# Mutating a minibinder against the RecR Toprim domain

The target is the Toprim domain of recombination protein RecR from Clostridium perfringens: DIICVVEQPKDIMTMEKVKEFNGLYHVLHGTISPMQGRGPQDIRIRELVARMSGDVKEVIVATNPTIEGEATAMYISKILKPLDVKVTRIAAGIP

The starting binder, our first baseline: QRRRRREREEEEERLIEMLAEMIAENLVEVYREQGETKEDFKREIREYLEEVARRRRRRRRRQ

The two are predicted to dock like this:
Amino acid sequence: DIICVVEQPKDIMTMEKVKEFNGLYHVLHGTISPMQGRGPQDIRIRELVARMSGDVKEVIVATNPTIEGEATAMYISKILKPLDVKVTRIAAGIP
Amino acid sequence: QRRRRREREEEEERLIEMLAEMIAENLVEVYREQGETKEDFKREIREYLEEVARRRRRRRRRQ
């Protein structure tokens, strides 16, 4: 029902320590990063969109609170908006 | 020390502009039939990321 989007596989362990999340994860393997030549097509966003064809009701975007992480979260929110999936951003910068 | 801060802020501004351009180009493709323009997306993205950057700078000063 819920997918949590993270940047890297190791971020899953960080999220598991909270113990309040019992959903599935999607690992992007990066952020949108013009300095490194990475656009939206170079990280696993297409695969995320493909997963929306199931019974997913909510996507939590938990990229890091960096400029690139927030930009990635904004992009994901905008591309998922037409699919009637609730998109939530974790304010992880306030621990 | 002030020169280093200025250089960091200038790098952030370049990153924001590059992100705004790149993301707007992709969103215009996704939203072609809805009539939204690249310039509208770019402005929205830039404003959002500028706010993110300002919030991050305030947080650093308080620490």

All structures and binding changes here are computed predictions, not experimental observations.

## I to R at position 16, V to A at 30, L to W at 49

Binder I16 touches target I67, V30 grazes target I79, and L49 meets target A71. Is this design a poorer binder?

Yes, it is predicted to be far poorer. W49 also reaches target I67, but binder R56 loses its hydrogen bond to target P65. The large ring may crowd the interface. The baseline stays.

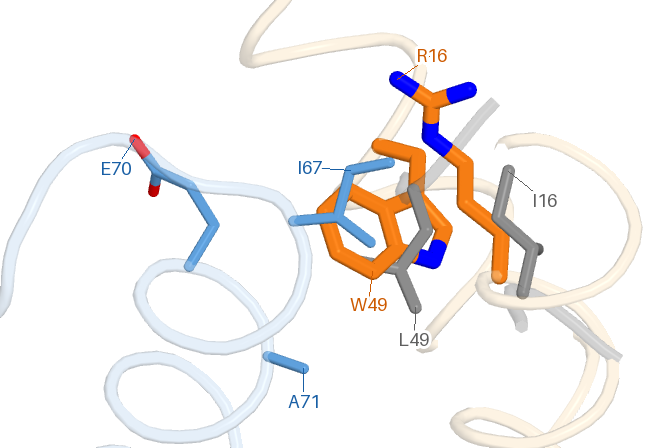
L to W at position 49 and I to R at 16 (old gray, new orange) near target I67 and A71 (blue). Only one of the repeated predictions is pictured each time, with dashes for its possible hydrogen bonds; some don't hold up in repeat predictions, and the text doesn't count them.

## E to K at position 12, E to D at 44, A to V at 53

Binder E44 forms a salt bridge with target K78; E12 touches target I67, which A53 grazes. Imagine these mutations together: how would affinity compare?

Predicted affinity is lower. D44 loses the bridge, probably because aspartate is shorter.

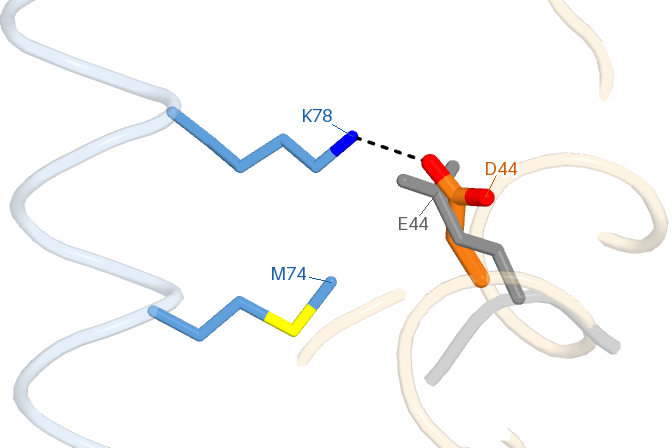
E to D at position 44 near target M74 and K78.

## I to V at position 45, R to L at 56, R to A at 62

Binder I45 touches target M74, R56 hydrogen-bonds to target P65's backbone, and R62 makes no lasting contact. Is stronger binding predicted?

Yes, and this becomes the baseline. V45 keeps its contact, while L56 rests against target P65 and T66, suggesting that nonpolar packing suits this loop.

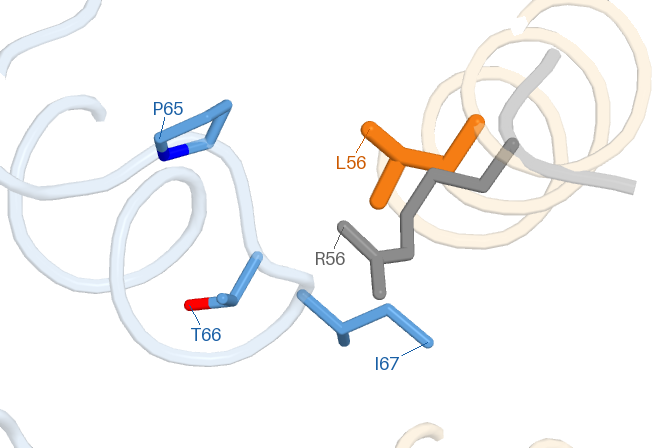
R to L at position 56 near target P65, T66 and I67.

## I to E at position 16, L to M at 19, M to K at 22, A to G at 53

Binder L19 nestles among target I32, P34, I67, E68 and A71. M22 lines the target's P34 loop, and A53 touches target I67, which I16 grazes. Does binding survive intact?

No, predicted binding weakens greatly, leaving no reliable placement. New charges beside nonpolar surfaces may contribute.

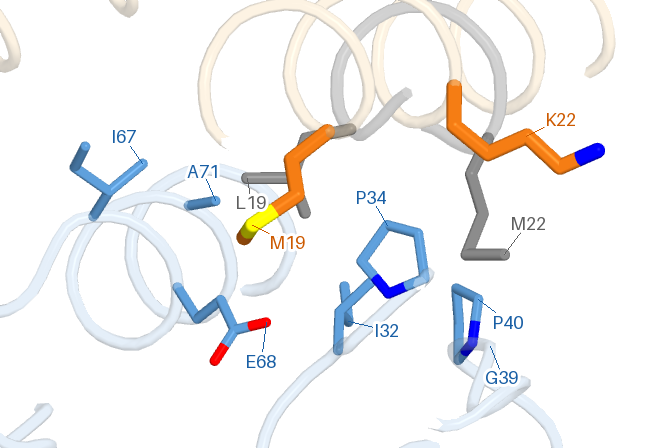
L to M at position 19 and M to K at 22, overlaid on the baseline pose, near target P34 and I67.

## R to P at position 2, I to V at 16, V to I at 30, T to S at 37

Binder I16 grazes target I67 and V30 grazes target K78; the other two lack stable contacts. Do these mutations improve or spoil binding?

They improve predicted binding, giving a new baseline. V16 settles against target I67 and I30 reaches target I79; either hydrophobic contact could explain the gain.

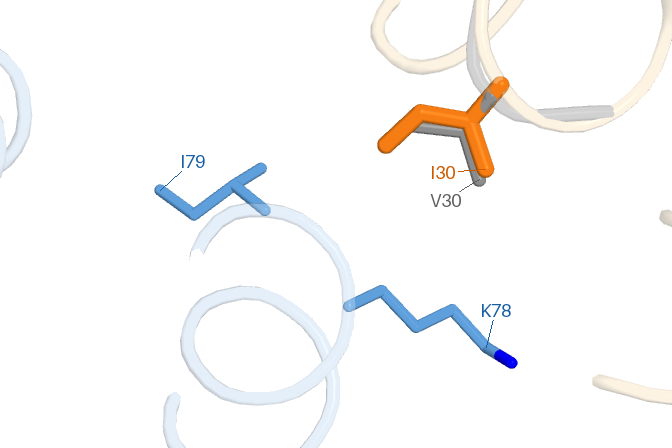
V to I at position 30 near target K78 and I79.

## N to H at position 26, E to A at 33, R to E at 54

Of these, only binder N26 steadily touches the target, at P40 and Y75. Is this design a poorer binder?

No, it is predicted to be roughly equivalent, so the baseline stays. H26 keeps both contacts and hydrogen-bonds to target Q41, perhaps merely replacing a bond to water.

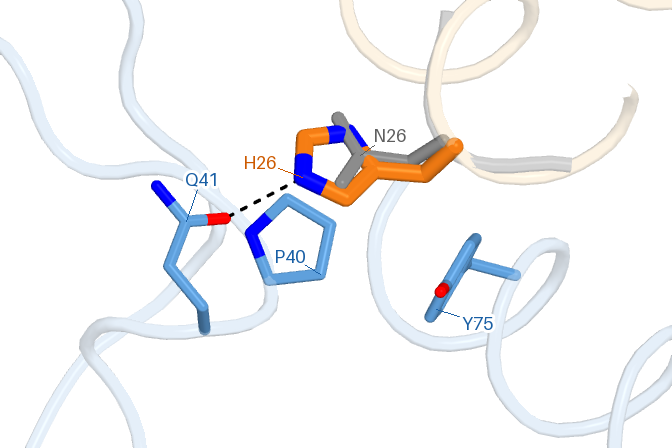
N to H at position 26 near target P40, Q41 and Y75.

## V to F at position 16, M to F at 18, M to Q at 22

Binder V16 touches target I67, M18 meets target P34 and M35, and M22 covers target P34, G39 and P40. How would affinity compare?

Predicted affinity is far lower. F18 loses target M35 and Q22 only skims the loop, which may prefer flexible, nonpolar methionines.

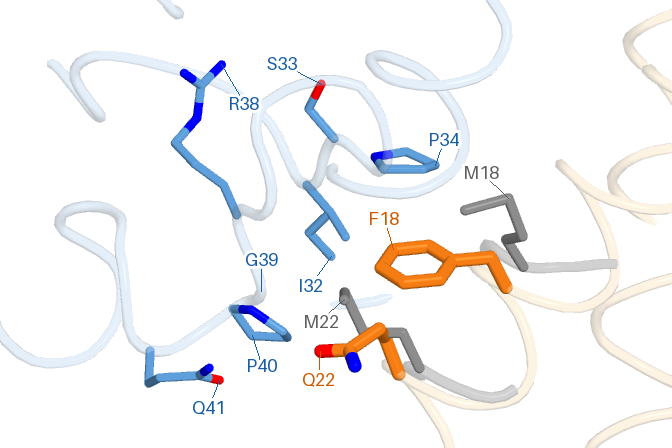
M to Q at position 22 and M to F at 18 near target P34 and P40.

## L to V at position 15, V to I at 45, A to G at 53

Binder L15 spans target P34, I67 and E68; V45 touches target M74, and A53 meets target I67. Is stronger binding predicted?

No, weaker. V15 trades three partners for target M35, and G53 scarcely reaches target I67. Both are probably too small.

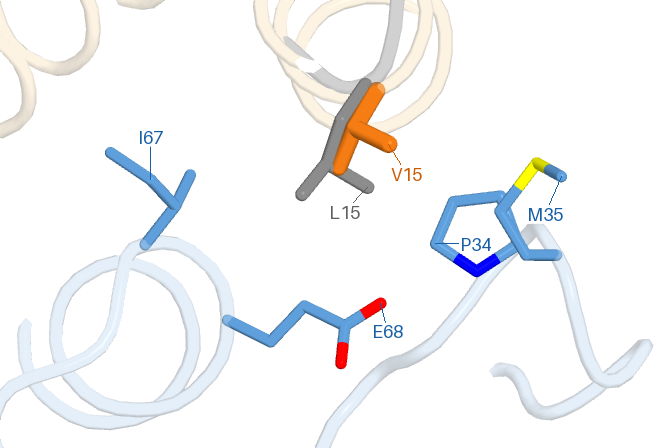
L to V at position 15 near target P34, M35 and I67.

## E to Q at position 12, I to A at 30, F to H at 41, R to K at 59

Binder E12, I30 and F41 touch target I67, I79 and K78 respectively; R59 grazes target I94. Does binding survive intact?

No, predicted binding weakens. Of the four, only Q12 keeps contact. Lost hydrophobic packing at 30 and 41 is a plausible cause.

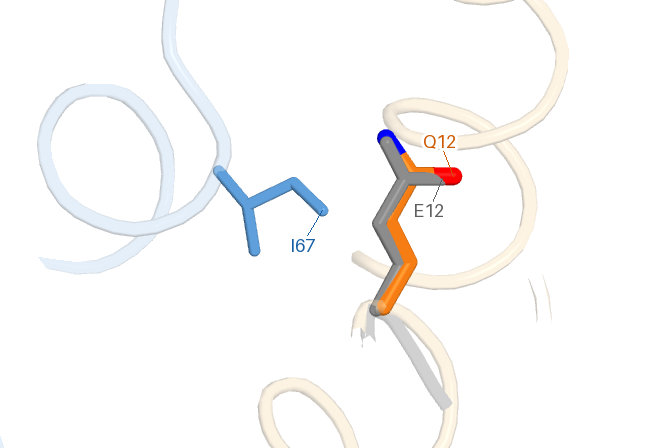
E to Q at position 12 near target I67.

## L to M at position 27, V to A at 45, L to F at 56

Binder L27 touches target Y75 and K78, V45 meets target M74, and L56 covers target P65 through I67. Does binding improve or suffer?

It is predicted to suffer. M27 and F56 gain partners, but A45 nearly loses target M74, and binder I30, F41 and A53 disengage, possibly outweighing those gains.

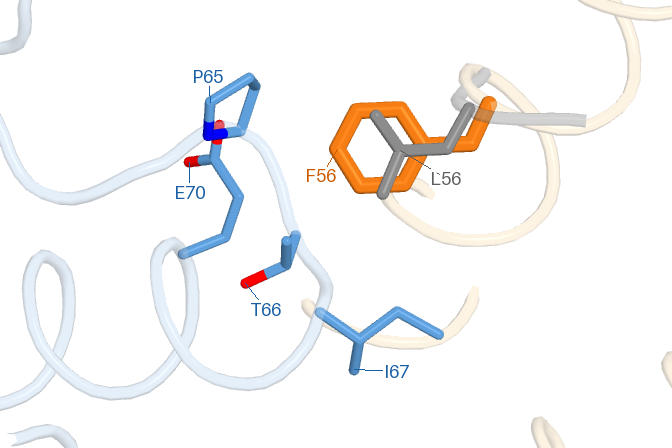
L to F at position 56 near target P65 and E70.

## E to V at position 12, L to F at 27, R to F at 59

Binder E12 touches target I67, L27 meets target Y75 and K78, and R59 grazes target I94. Is this design a poorer binder?

Yes, far poorer in the prediction. F27 reaches target I79 while binder I30 loses it, suggesting that the ring displaces its neighbor.

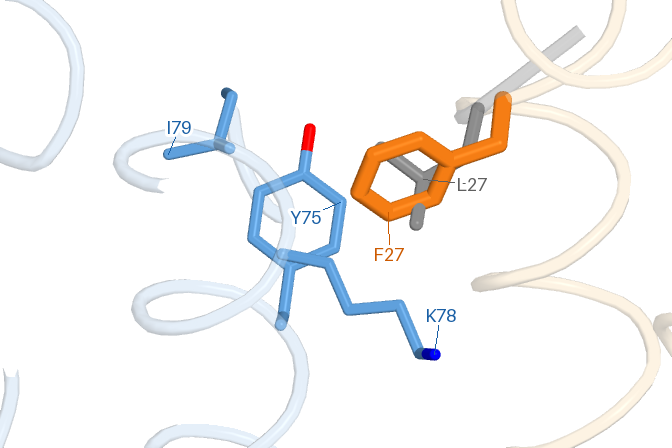
L to F at position 27 near target Y75, K78 and I79.

## E to D at position 12, L to A at 15, L to E at 27

Binder E12 and L15 share target I67, while L27 lies against target Y75 and K78. How would affinity compare?

Predicted affinity is far lower. A15 and E27 both disengage, probably removing hydrophobic support at two separate points.

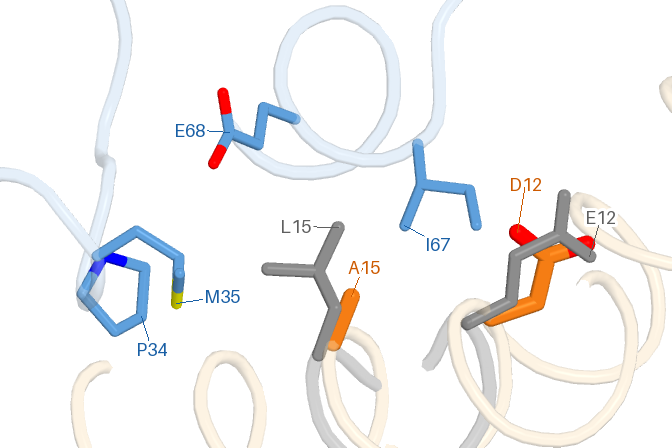
L to A at position 15 and E to D at 12 near target P34 and I67.

## L to F at position 15, L to V at 19, L to Y at 27, L to E at 56

Binder L15, L19 and L56 surround target I67; L27 touches target Y75 and K78. Is stronger binding predicted?

No, far weaker. No dependable complex emerges, so contacts cannot tell which leucine matters most.

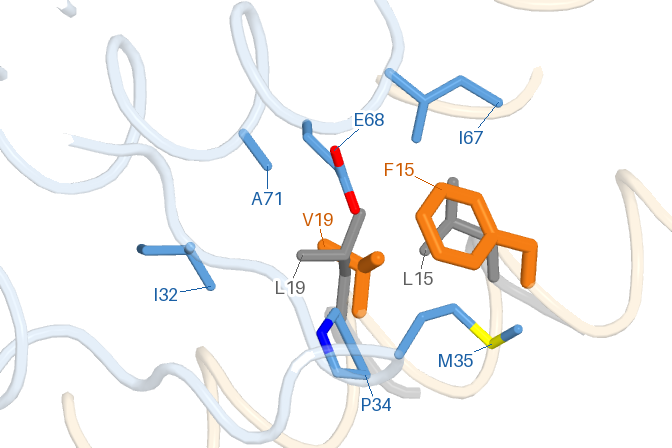
L to F at position 15 and L to V at 19 near target P34 and I67.

## M to Y at position 22, I to M at 23, L to Q at 49, L to M at 56

Binder M22 and L56 cover the target's P34 and P65 loops respectively; I23 touches target M74 and Y75, and L49 meets target A71. Does binding survive intact?

No, predicted binding falls sharply, although Y22 hydrogen-bonds to target G39's backbone. M23 loses target M74, M56 loosens, and polar Q49 probably suits its nonpolar surroundings poorly.

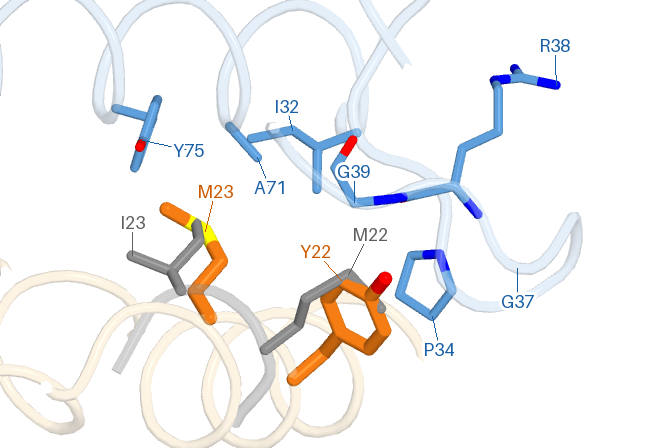
M to Y at position 22 and I to M at 23 near target G39 and Y75.

## V to I at position 16, L to Y at 27, V to I at 52, L to A at 56

Binder V16 and L56 share target I67, L27 touches target Y75 and K78, and V52 meets target E70. Do these mutations improve or spoil binding?

They badly spoil predicted binding. A56 loses contact, probably being too short, and Y27 adds target I79 but may be too bulky.

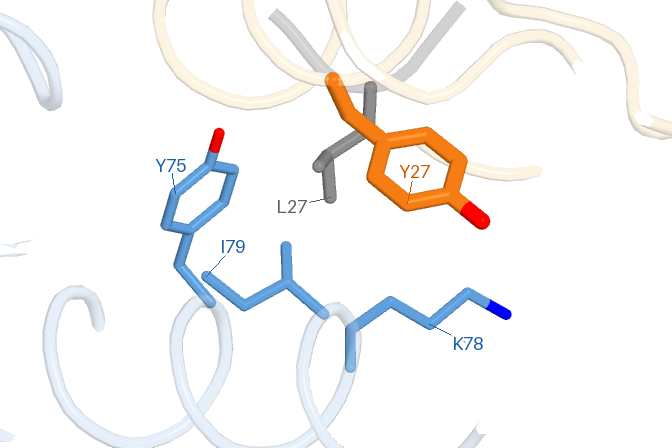
L to Y at position 27 near target Y75, K78 and I79.

## V to P at position 28, V to P at 45, L to A at 56, R to A at 59

Binder V45 touches target M74, L56 covers the target's P65 loop, R59 grazes target I94, and V28 lacks stable contact. Is this design a poorer binder?

Yes, it is predicted to be far poorer. A56 again disengages, and prolines, unable to donate backbone hydrogen bonds, probably strain both binder helices.

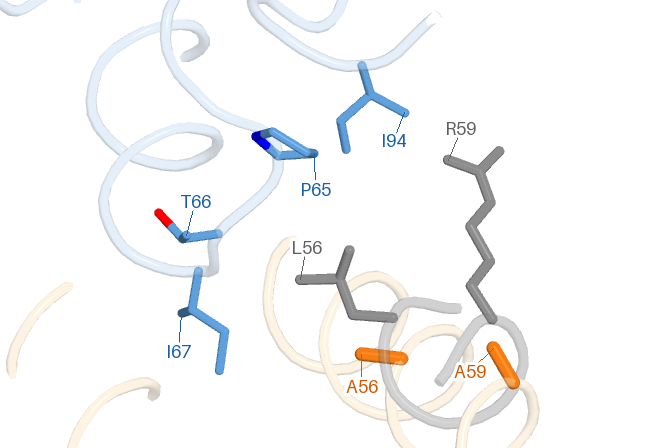
L to A at position 56 and R to A at 59 near target P65 and I94.

## I to V at position 23, F to N at 41, Y to V at 48

Binder I23 and Y48 share target M74, I23 also meets target Y75, and F41 touches target K78. How would affinity compare?

Predicted affinity is far lower. V23 loses target M74 and N41 only brushes target K78. Smaller side chains probably leave gaps that binder E44's regained salt bridge cannot offset.

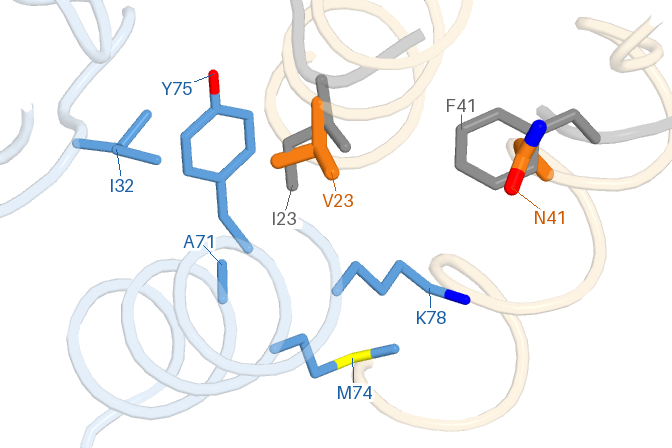
I to V at position 23 and F to N at 41 near target M74 and K78.

## L to W at position 19, L to F at 27, R to K at 55

Binder L19 sits between the target's P34 loop and I67 helix, L27 touches target Y75 and K78, and R55 lacks stable contact. Is stronger binding predicted?

No, far weaker, and the placement becomes uncertain. Tryptophan may overfill the space L19 occupies.

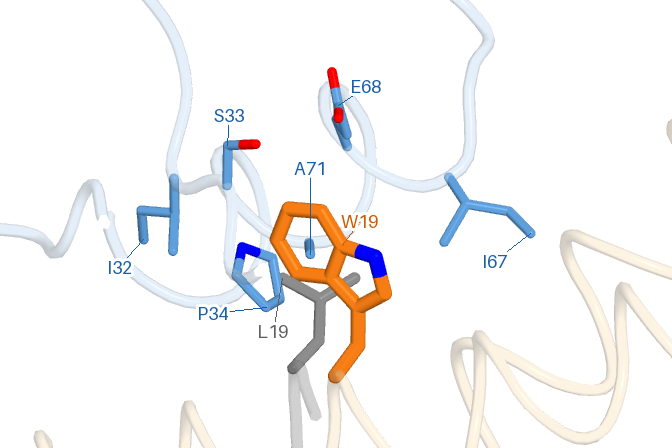
L to W at position 19 near target I32, P34 and A71.

## A to P at position 53, L to F at 56, R to K at 59

Binder A53 touches target I67, L56 covers target P65 through I67, and R59 grazes target I94. Does binding survive intact?

No, predicted binding weakens greatly. P53 and K59 disengage, and F56 retains only target P65. Proline may distort the binder's second helix.

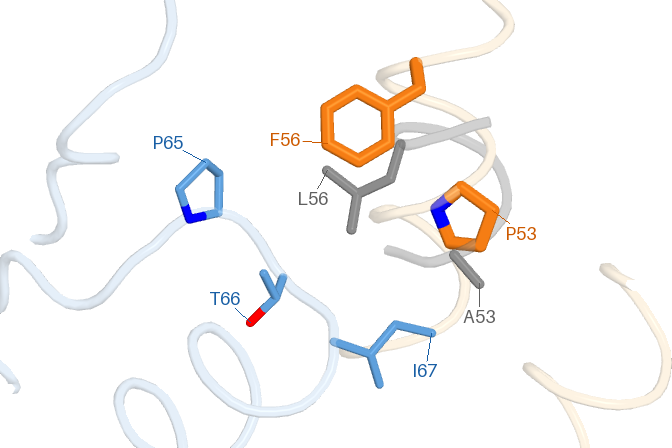
L to F at position 56 and A to P at 53 near target P65 and I67.

## What the predictions favor

The best design is predicted to bind far better than the start. It combines I to V at position 45, R to L at 56 and R to A at 62 with R to P at 2, I to V at 16, V to I at 30 and T to S at 37.

Its sequence: QPRRRREREEEEERLVEMLAEMIAENLVEIYREQGESKEDFKREVREYLEEVARRLRRRRRAQ

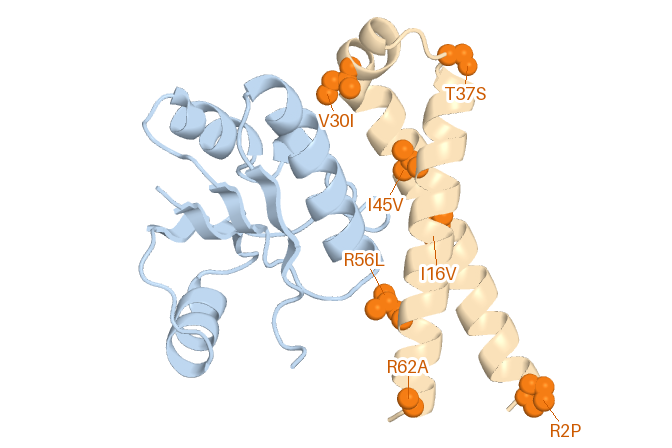
The final complex, with the target pale blue, the binder pale orange and mutated side chains as orange spheres.

The predictions favor a closely fitted hydrophobic face, though grouped mutations leave each position's role an inference. On the binder's first helix, keep leucines at 15 and 19 between target P34 and I67, and flexible methionines at 18 and 22 along the target's P34 loop. Aliphatic binder I23, L27 and I30 suit the target helix from M74 to I79.

On the second helix, the predictions favor leucine at 56 against the target's P65 loop, leucine at 49 against target A71, aromatics at 41 and 48, and compact nonpolar residues at 45 and 53.

They disfavor aromatics at binder positions 19 and 27, polar replacements at 22 and 49, shrinking 15 or 56, and prolines within the helical interface. Extra polar contacts do not appear to repay lost packing.